The target was the ATP-dependent Clp protease adapter protein ClpS.

Target sequence: MFKVIMHNDDYTSMEFVVEMLMQVFHKSPTEANQIMLHIHFKGNGLCGVFPFEVAETKIAKVHATARAQGYPLRCSLAKA

Starting antibody Fv, numbered sequentially along each chain: VH: EVQLQQSGAELVKPGASVKLSCTASGFPFKIAHIHWVKQRPEQGLEWIGRIKTRIGNTKYDPKFQGKATITADTSSNSAYLQLSSLTSEDTAVYYCSREGSRSPLDYWGQGTLVTVSA VL: DIQMTQSPSSLSASLGGKVTITCKASQDIQKFLAWYQHKPGKGPRLLIHYAFLLHPGIPSRFSGSGSGRDYSFSISNLEPEDIATYYCLQSKGPPTFGGGTKLEIK

This is the structural model for those sequences.
Amino acid sequence: MFKVIMHNDDYTSMEFVVEMLMQVFHKSPTEANQIMLHIHFKGNGLCGVFPFEVAETKIAKVHATARAQGYPLRCSLAKA
Amino acid sequence: EVQLQQSGAELVKPGASVKLSCTASGFPFKIAHIHWVKQRPEQGLEWIGRIKTRIGNTKYDPKFQGKATITADTSSNSAYLQLSSLTSEDTAVYYCSREGSRSPLDYWGQGTLVTVSA
Amino acid sequence: DIQMTQSPSSLSASLGGKVTITCKASQDIQKFLAWYQHKPGKGPRLLIHYAFLLHPGIPSRFSGSGSGRDYSFSISNLEPEDIATYYCLQSKGPPTFGGGTKLEIK
């Protein structure tokens, strides 16, 4: 099982981060807002824990969607 | 420091077009989102639209579709608002603003007055 | 689109006092709401974003709160420099402004 970690940057909007957390990681609106704030204040936040292949697919989707919108948003993996 | 310097006042005739400029400094322009906002005399603020400067993607309030065209030139760090088929309803101050990563519309230009008069 | 109803449209208060302005959204905006100060001849000034986060350099006598559709903005210890028009802005969808509130100090 792997943690998916989302990283703060100076260019990706809070709204886009919440959208990714809801659409890709299936967070409720309240939970997505809380994770987004954690990323903003602490520099990163946990999006979820998944099997390796699922985590890689979700990261790829976040990156592709972010780049299509002109954002440099990044996620990474860490063992759970 | 973040600055948005807007072009000077315009006096134009009905039916003409005008192109306003907004030149940015103090931040990476090519990853920015630039917005345009209208304020008629004694009225509130109206969002016109925005451009994502890296990819050239635009979005407009439906009210301004066909009236406004937003473009950008990353080589001059400038965004532009073109207004077409001008009428007296277009007499207003037009602001450009930067979308911040953690806050919307965090820095604004000084505004450009457009006066449409016969 | 998301409509913002701002009230009151104008208000008058004494120096050192406190005022409260409200904005109601036509749908849940998840705290994606900002407050601006606008003075004639200048571009608007961002005061608060995400409903309650103070923009850097803004005095703590400015505050915001709210959730869902209902948001409030307050200024305490009113100073002469606070004479301005104040706007809310939602950014959950394509941005839309409230109608504005003119603040006078008597």

All structures and outcomes described here were computed from models of the binding interface, and none was measured.

## Trial 1: Heavy-chain Glu99

Aspartate in place of heavy-chain Glu99, in CDR-H3, was predicted to be beneficial relative to the starting design. The glutamate had only grazed target Ser13 and Tyr71, and the shorter aspartate made no lasting contact. Nearby, heavy-chain Arg102 gained a hydrogen bond to the backbone of target Asp9. However, heavy-chain Ser101 lost its backbone hydrogen bond with target Met14, heavy-chain Ile55 lost its packing against Gln69, and light-chain Tyr50 its packing against Asn33. The benefit may have arisen indirectly, through a resettling of the loop. This variant became the running best.

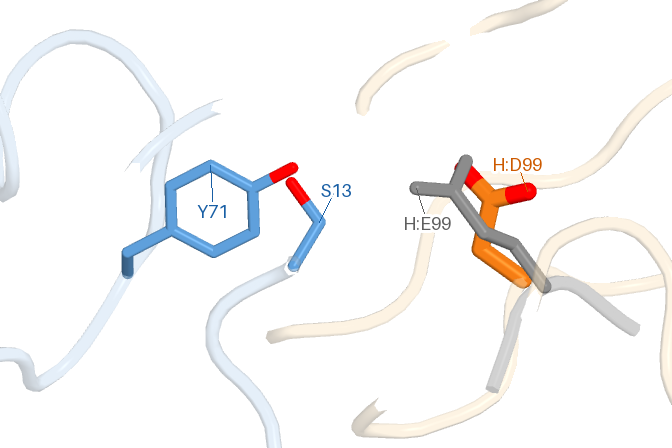
Aspartate in place of heavy-chain Glu99 near target Ser13 and Tyr71, with the old side chain in gray, the new one in orange and target residues in blue. Dashes in these pictures mark polar contacts in a single prediction; the text goes by what most predictions agree on, which may be fewer bonds.

## Trial 2: Light-chain Ser91

Lysine in place of light-chain Ser91, in CDR-L3, was predicted to be deleterious and was not kept. The serine had hydrogen-bonded to Glu15 on a target helix, whereas the lysine lay against that glutamate and formed a salt bridge. The complementary charge was evidently insufficient, perhaps because a long, flexible side chain was costly to accommodate where a small hydroxyl already reached.

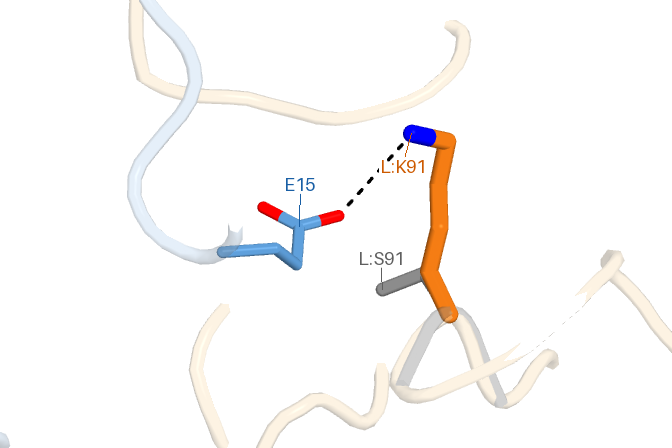
Lysine in place of light-chain Ser91, beside target Glu15.

## Trial 3: Light-chain Ser91

With tyrosine in place of light-chain Ser91, the predicted effect was strongly deleterious. The complex could no longer be modelled reliably, so no contacts could be assigned to the tyrosine. Although it retained a hydroxyl, it carried that group at the end of a bulky ring. Together with the lysine result, this suggested limited room beside target Glu15, and the serine stayed.

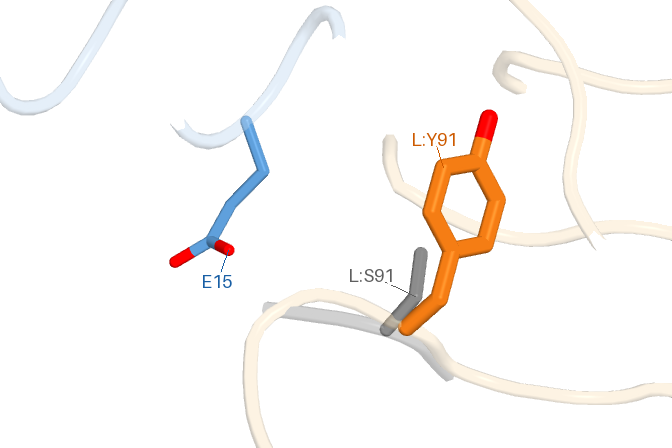
Tyrosine in place of light-chain Ser91, shown with target Glu15.

## Trial 4: Heavy-chain Phe29

Isoleucine in place of heavy-chain Phe29, in CDR-H1, was predicted to be neutral. Neither hydrophobic residue touched the target consistently. The adjacent heavy-chain Pro28 lost its packing against target Tyr11 at no evident cost, and the running best was unchanged.

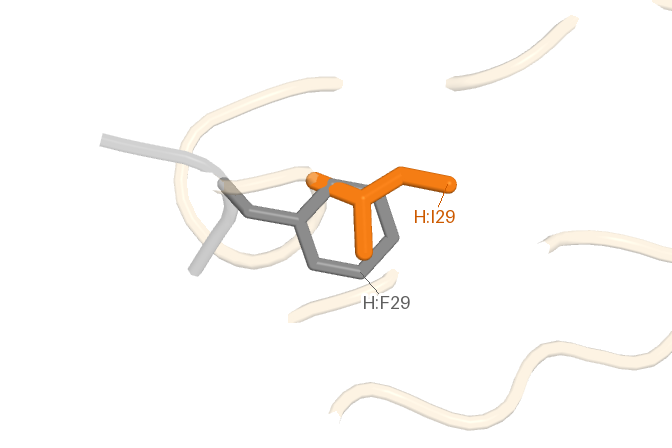
Isoleucine in place of heavy-chain Phe29, with no target residue close enough to be drawn.

## Trial 5: Light-chain Gln30

Arginine in place of light-chain Gln30, in CDR-L1, was predicted to be strongly deleterious. The glutamine had rested against target Pro29 and hydrogen-bonded to Asn33 through both its side chain and its backbone. Arginine merely brushed these residues, along with Val18 and Met22, and heavy-chain Arg102 lost its bond to the backbone of target Asp9. A neutral amide, which can both donate and accept hydrogen bonds, probably suited Asn33 better than a longer, charged group. Glutamine was retained.

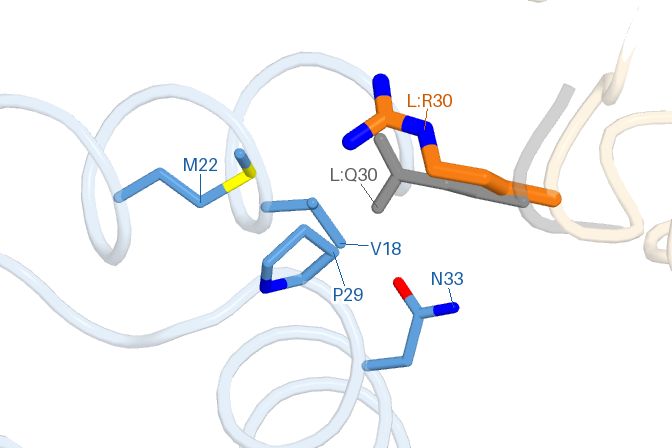
Arginine in place of light-chain Gln30, near target Val18, Met22, Pro29 and Asn33.

## Trial 6: Light-chain Phe32

A strongly deleterious effect was predicted for leucine in place of light-chain Phe32, also in CDR-L1. The phenyl ring had lain against target Met14, Glu15 and Val18, along one helix, and without it the position of the antibody became uncertain. Leucine preserved hydrophobicity but presumably lacked the broad, flat face needed to cover this surface. The substitution was discarded.

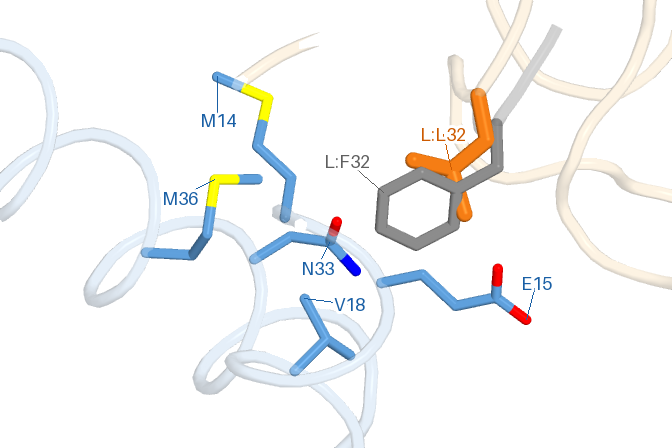
Leucine in place of light-chain Phe32, with target Met14, Glu15, Val18, Asn33 and Met36.

## Trial 7: Heavy-chain Ser101 and light-chain Leu53

Glutamate in place of heavy-chain Ser101, combined with glutamate in place of light-chain Leu53, was predicted to be strongly deleterious. The serine, in CDR-H3, had nestled against target Asp10 and hydrogen-bonded to its backbone. The leucine, in CDR-L2, had lightly touched target Met14, His40 and Phe41. The variant yielded no dependable binding arrangement and was dropped. One new carboxylate might have been repelled by Asp9 and Asp10, and the other poorly solvated on a largely nonpolar surface, but their effects could not be separated.

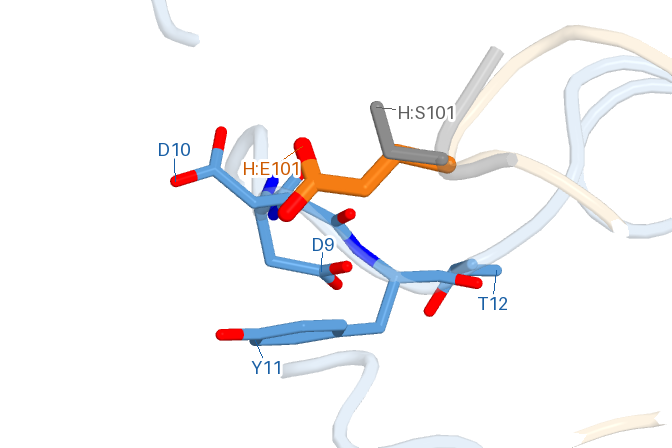
Glutamate in place of heavy-chain Ser101, laid onto the earlier design's pose beside target Asp9, Asp10, Tyr11 and Thr12.

## Trial 8: Heavy-chain Ser101 and light-chain Tyr50

Tyrosine in place of heavy-chain Ser101 and glutamine in place of light-chain Tyr50 were together predicted to be strongly deleterious. The variant gave up the serine that bonded to the backbone of target Asp10, as well as a CDR-L2 tyrosine that covered target Met14, Met36 and Leu37 while hydrogen-bonding to Asn33. No trustworthy model of the complex emerged. Crowding at position 101 or loss of the ring at position 50 could each have been responsible, and neither substitution was carried forward.

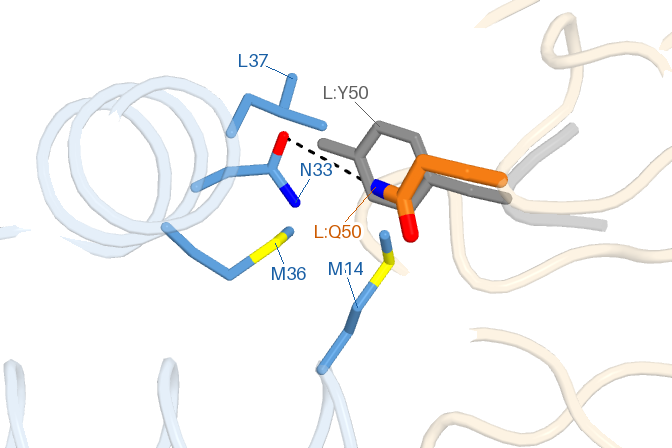
Glutamine in place of light-chain Tyr50, with target Met14, Asn33, Met36 and Leu37.

## Trial 9: Light-chain Leu53

Phenylalanine in place of light-chain Leu53 was predicted to be beneficial. Where leucine had only skimmed target Met14, His40 and Phe41, the ring settled against Leu37 and Phe41 on the target helix. A larger, aromatic side chain apparently reached this hydrophobic patch more fully, outweighing the loss of packing between light-chain His49 and target Met14. Phe53 joined heavy-chain Asp99 in the running best.

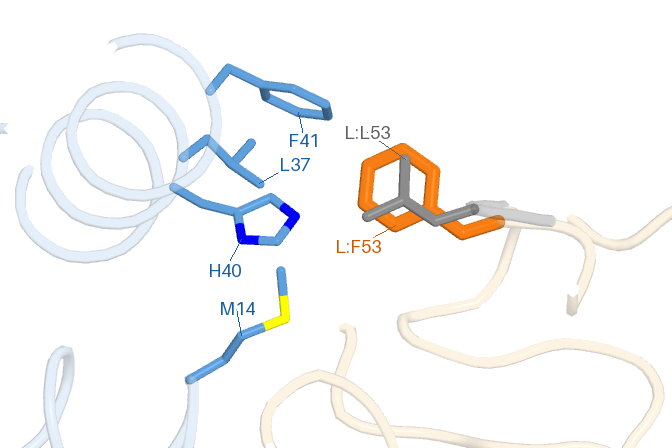
Phenylalanine in place of light-chain Leu53, near target Met14, Leu37, His40 and Phe41.

## Trial 10: Heavy-chain Arg102

For glycine in place of heavy-chain Arg102, in CDR-H3, the predicted effect was deleterious. In the running best, the arginine lay along target His40 and hydrogen-bonded to it, whereas glycine made only a glancing contact with Met14. The loss of reach was the likely cause, although glycine may also have loosened the loop. The arginine remained.

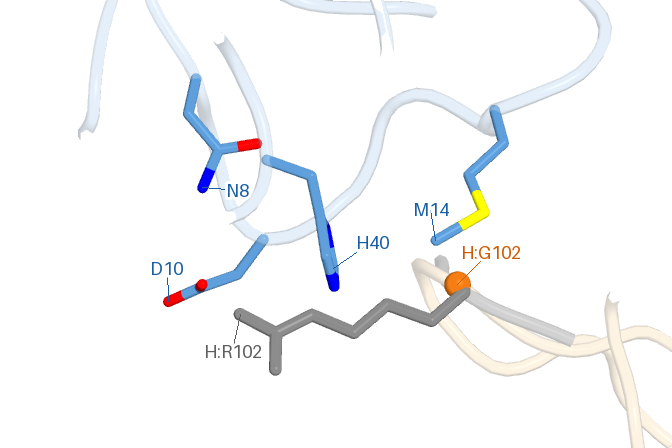
Glycine in place of heavy-chain Arg102, with target Asn8, Asp10, Met14 and His40.

## Trial 11: Heavy-chain Arg102 and light-chain Ser91

Tyrosine in place of heavy-chain Arg102, paired with alanine in place of light-chain Ser91, was predicted to be strongly deleterious. The pair removed both the arginine that engaged target His40 and the hydroxyl that bonded to Glu15, and the antibody could not be placed with any certainty. Neither substitution had been tried alone, so the damage could not be apportioned. The running best stood.

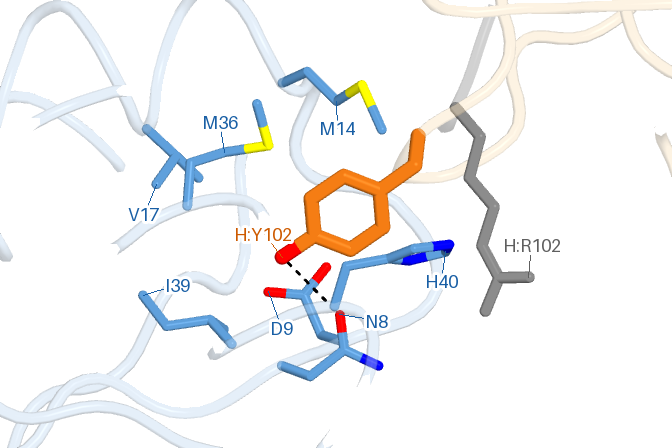
Tyrosine in place of heavy-chain Arg102, among target Asn8, Asp9, Met14, Val17, Met36, Ile39 and His40.

## Trial 12: Light-chain Phe32

Glycine in place of light-chain Phe32 was predicted to be strongly deleterious and was rejected. The ring had by then been in contact with target Met36 as well as Met14, Glu15 and Val18, bridging two helices. Its removal left the binding arrangement unresolved, as leucine had done, supporting the inference that this site needed the size and shape of the ring.

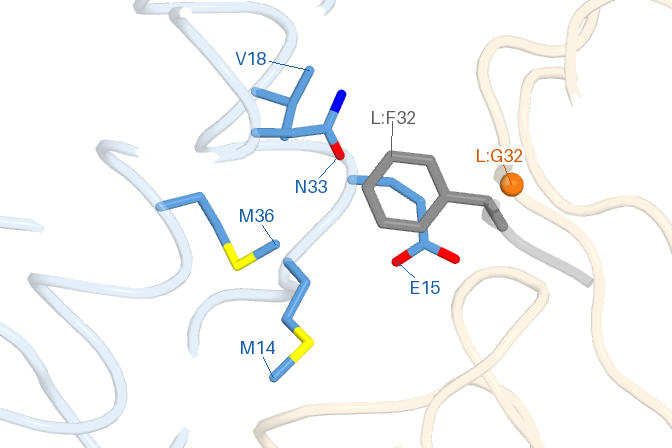
Glycine in place of light-chain Phe32, with target Met14, Glu15, Val18, Asn33 and Met36.

## Trial 13: Heavy-chain Ile31

The prediction for valine in place of heavy-chain Ile31, in CDR-H1, was neutral. Both branched side chains leaned against Tyr11 in a target loop, suggesting that the additional carbon of isoleucine contributed little. The running best kept isoleucine.

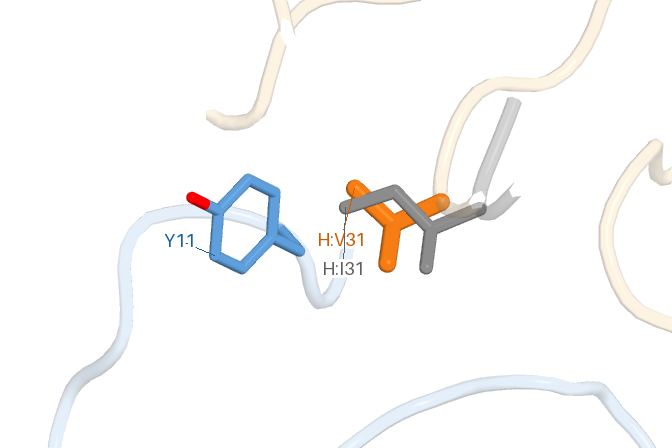
Valine in place of heavy-chain Ile31, beside target Tyr11.

## Trial 14: Heavy-chain Arg54

Proline in place of heavy-chain Arg54, in CDR-H2, was predicted to be neutral. The arginine had scarcely reached target Gly70, while the proline sat against it. Neither the closer contact nor the loss of charge appeared to matter much, and the substitution was not adopted.

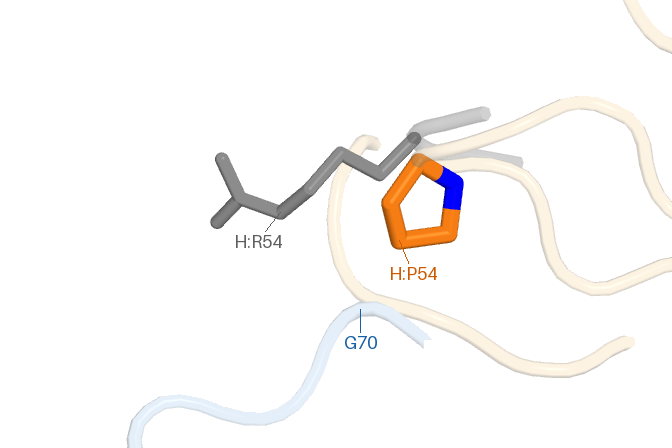
Proline in place of heavy-chain Arg54, beside target Gly70.

## Trial 15: Heavy-chain Ile31 and Lys52

Proline in place of heavy-chain Ile31, together with threonine in place of heavy-chain Lys52, was predicted to be strongly beneficial. Proline maintained the contact with target Tyr11. Threonine, in CDR-H2, stayed against target Gln69 but lacked the hydrogen bond that lysine had made. Elsewhere, heavy-chain Ile55 gained packing against target Ala68 and light-chain Ser91 against Glu15, while heavy-chain Ser101 lost its bond to the backbone of Asp10.

These contacts did not readily explain so large a gain. Proline may have stiffened its loop, or the compact threonine may have allowed a closer fit, but neither could be credited alone. Both were carried forward.

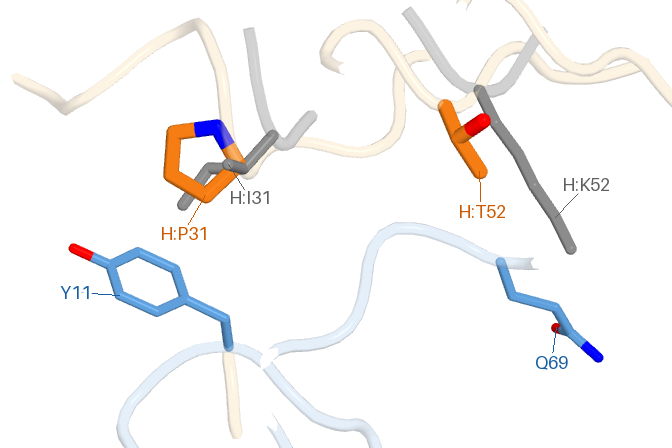
Proline in place of heavy-chain Ile31 and threonine in place of heavy-chain Lys52, with target Tyr11 and Gln69.

## The resulting design and the preferences of ClpS

The best design overall carried heavy-chain Pro31, Thr52 and Asp99 and light-chain Phe53. It was predicted to be far better than the starting design, and its interface was modelled with confidence.

Final sequence: VH: EVQLQQSGAELVKPGASVKLSCTASGFPFKPAHIHWVKQRPEQGLEWIGRITTRIGNTKYDPKFQGKATITADTSSNSAYLQLSSLTSEDTAVYYCSRDGSRSPLDYWGQGTLVTVSA VL: DIQMTQSPSSLSASLGGKVTITCKASQDIQKFLAWYQHKPGKGPRLLIHYAFFLHPGIPSRFSGSGSGRDYSFSISNLEPEDIATYYCLQSKGPPTFGGGTKLEIK

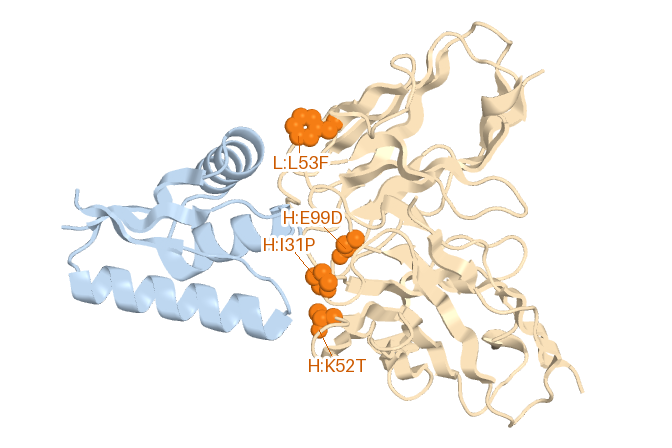
The final complex, with the target in pale blue, the binder in pale orange and the side chains that differ from the start as orange spheres.

The predictions favored aromatic light-chain residues over the hydrophobic surface of the target helices: Phe32 against Met14, Val18 and Met36, and Phe53 against Leu37 and Phe41. Light-chain Tyr50 also covered Met36 and Leu37, although its importance was never tested in isolation. Around this surface, they favored polar side chains of suitable length, namely light-chain Gln30 at target Asn33, the small light-chain Ser91 at Glu15, and the long heavy-chain Arg102 at His40.

Elsewhere on the heavy chain, the predictions favored the shorter acid at position 99 and, as a pair, Pro31 against target Tyr11 and Thr52 against Gln69. Positions 29 and 54 tolerated the substitutions tried. Ser101 remained beside target Asp10, and its larger replacements fared poorly, though only in combinations. The clearest changes to avoid were shrinking light-chain Phe32, enlarging light-chain Ser91 even to gain a salt bridge, exchanging light-chain Gln30 for arginine, and stripping the side chain from heavy-chain Arg102.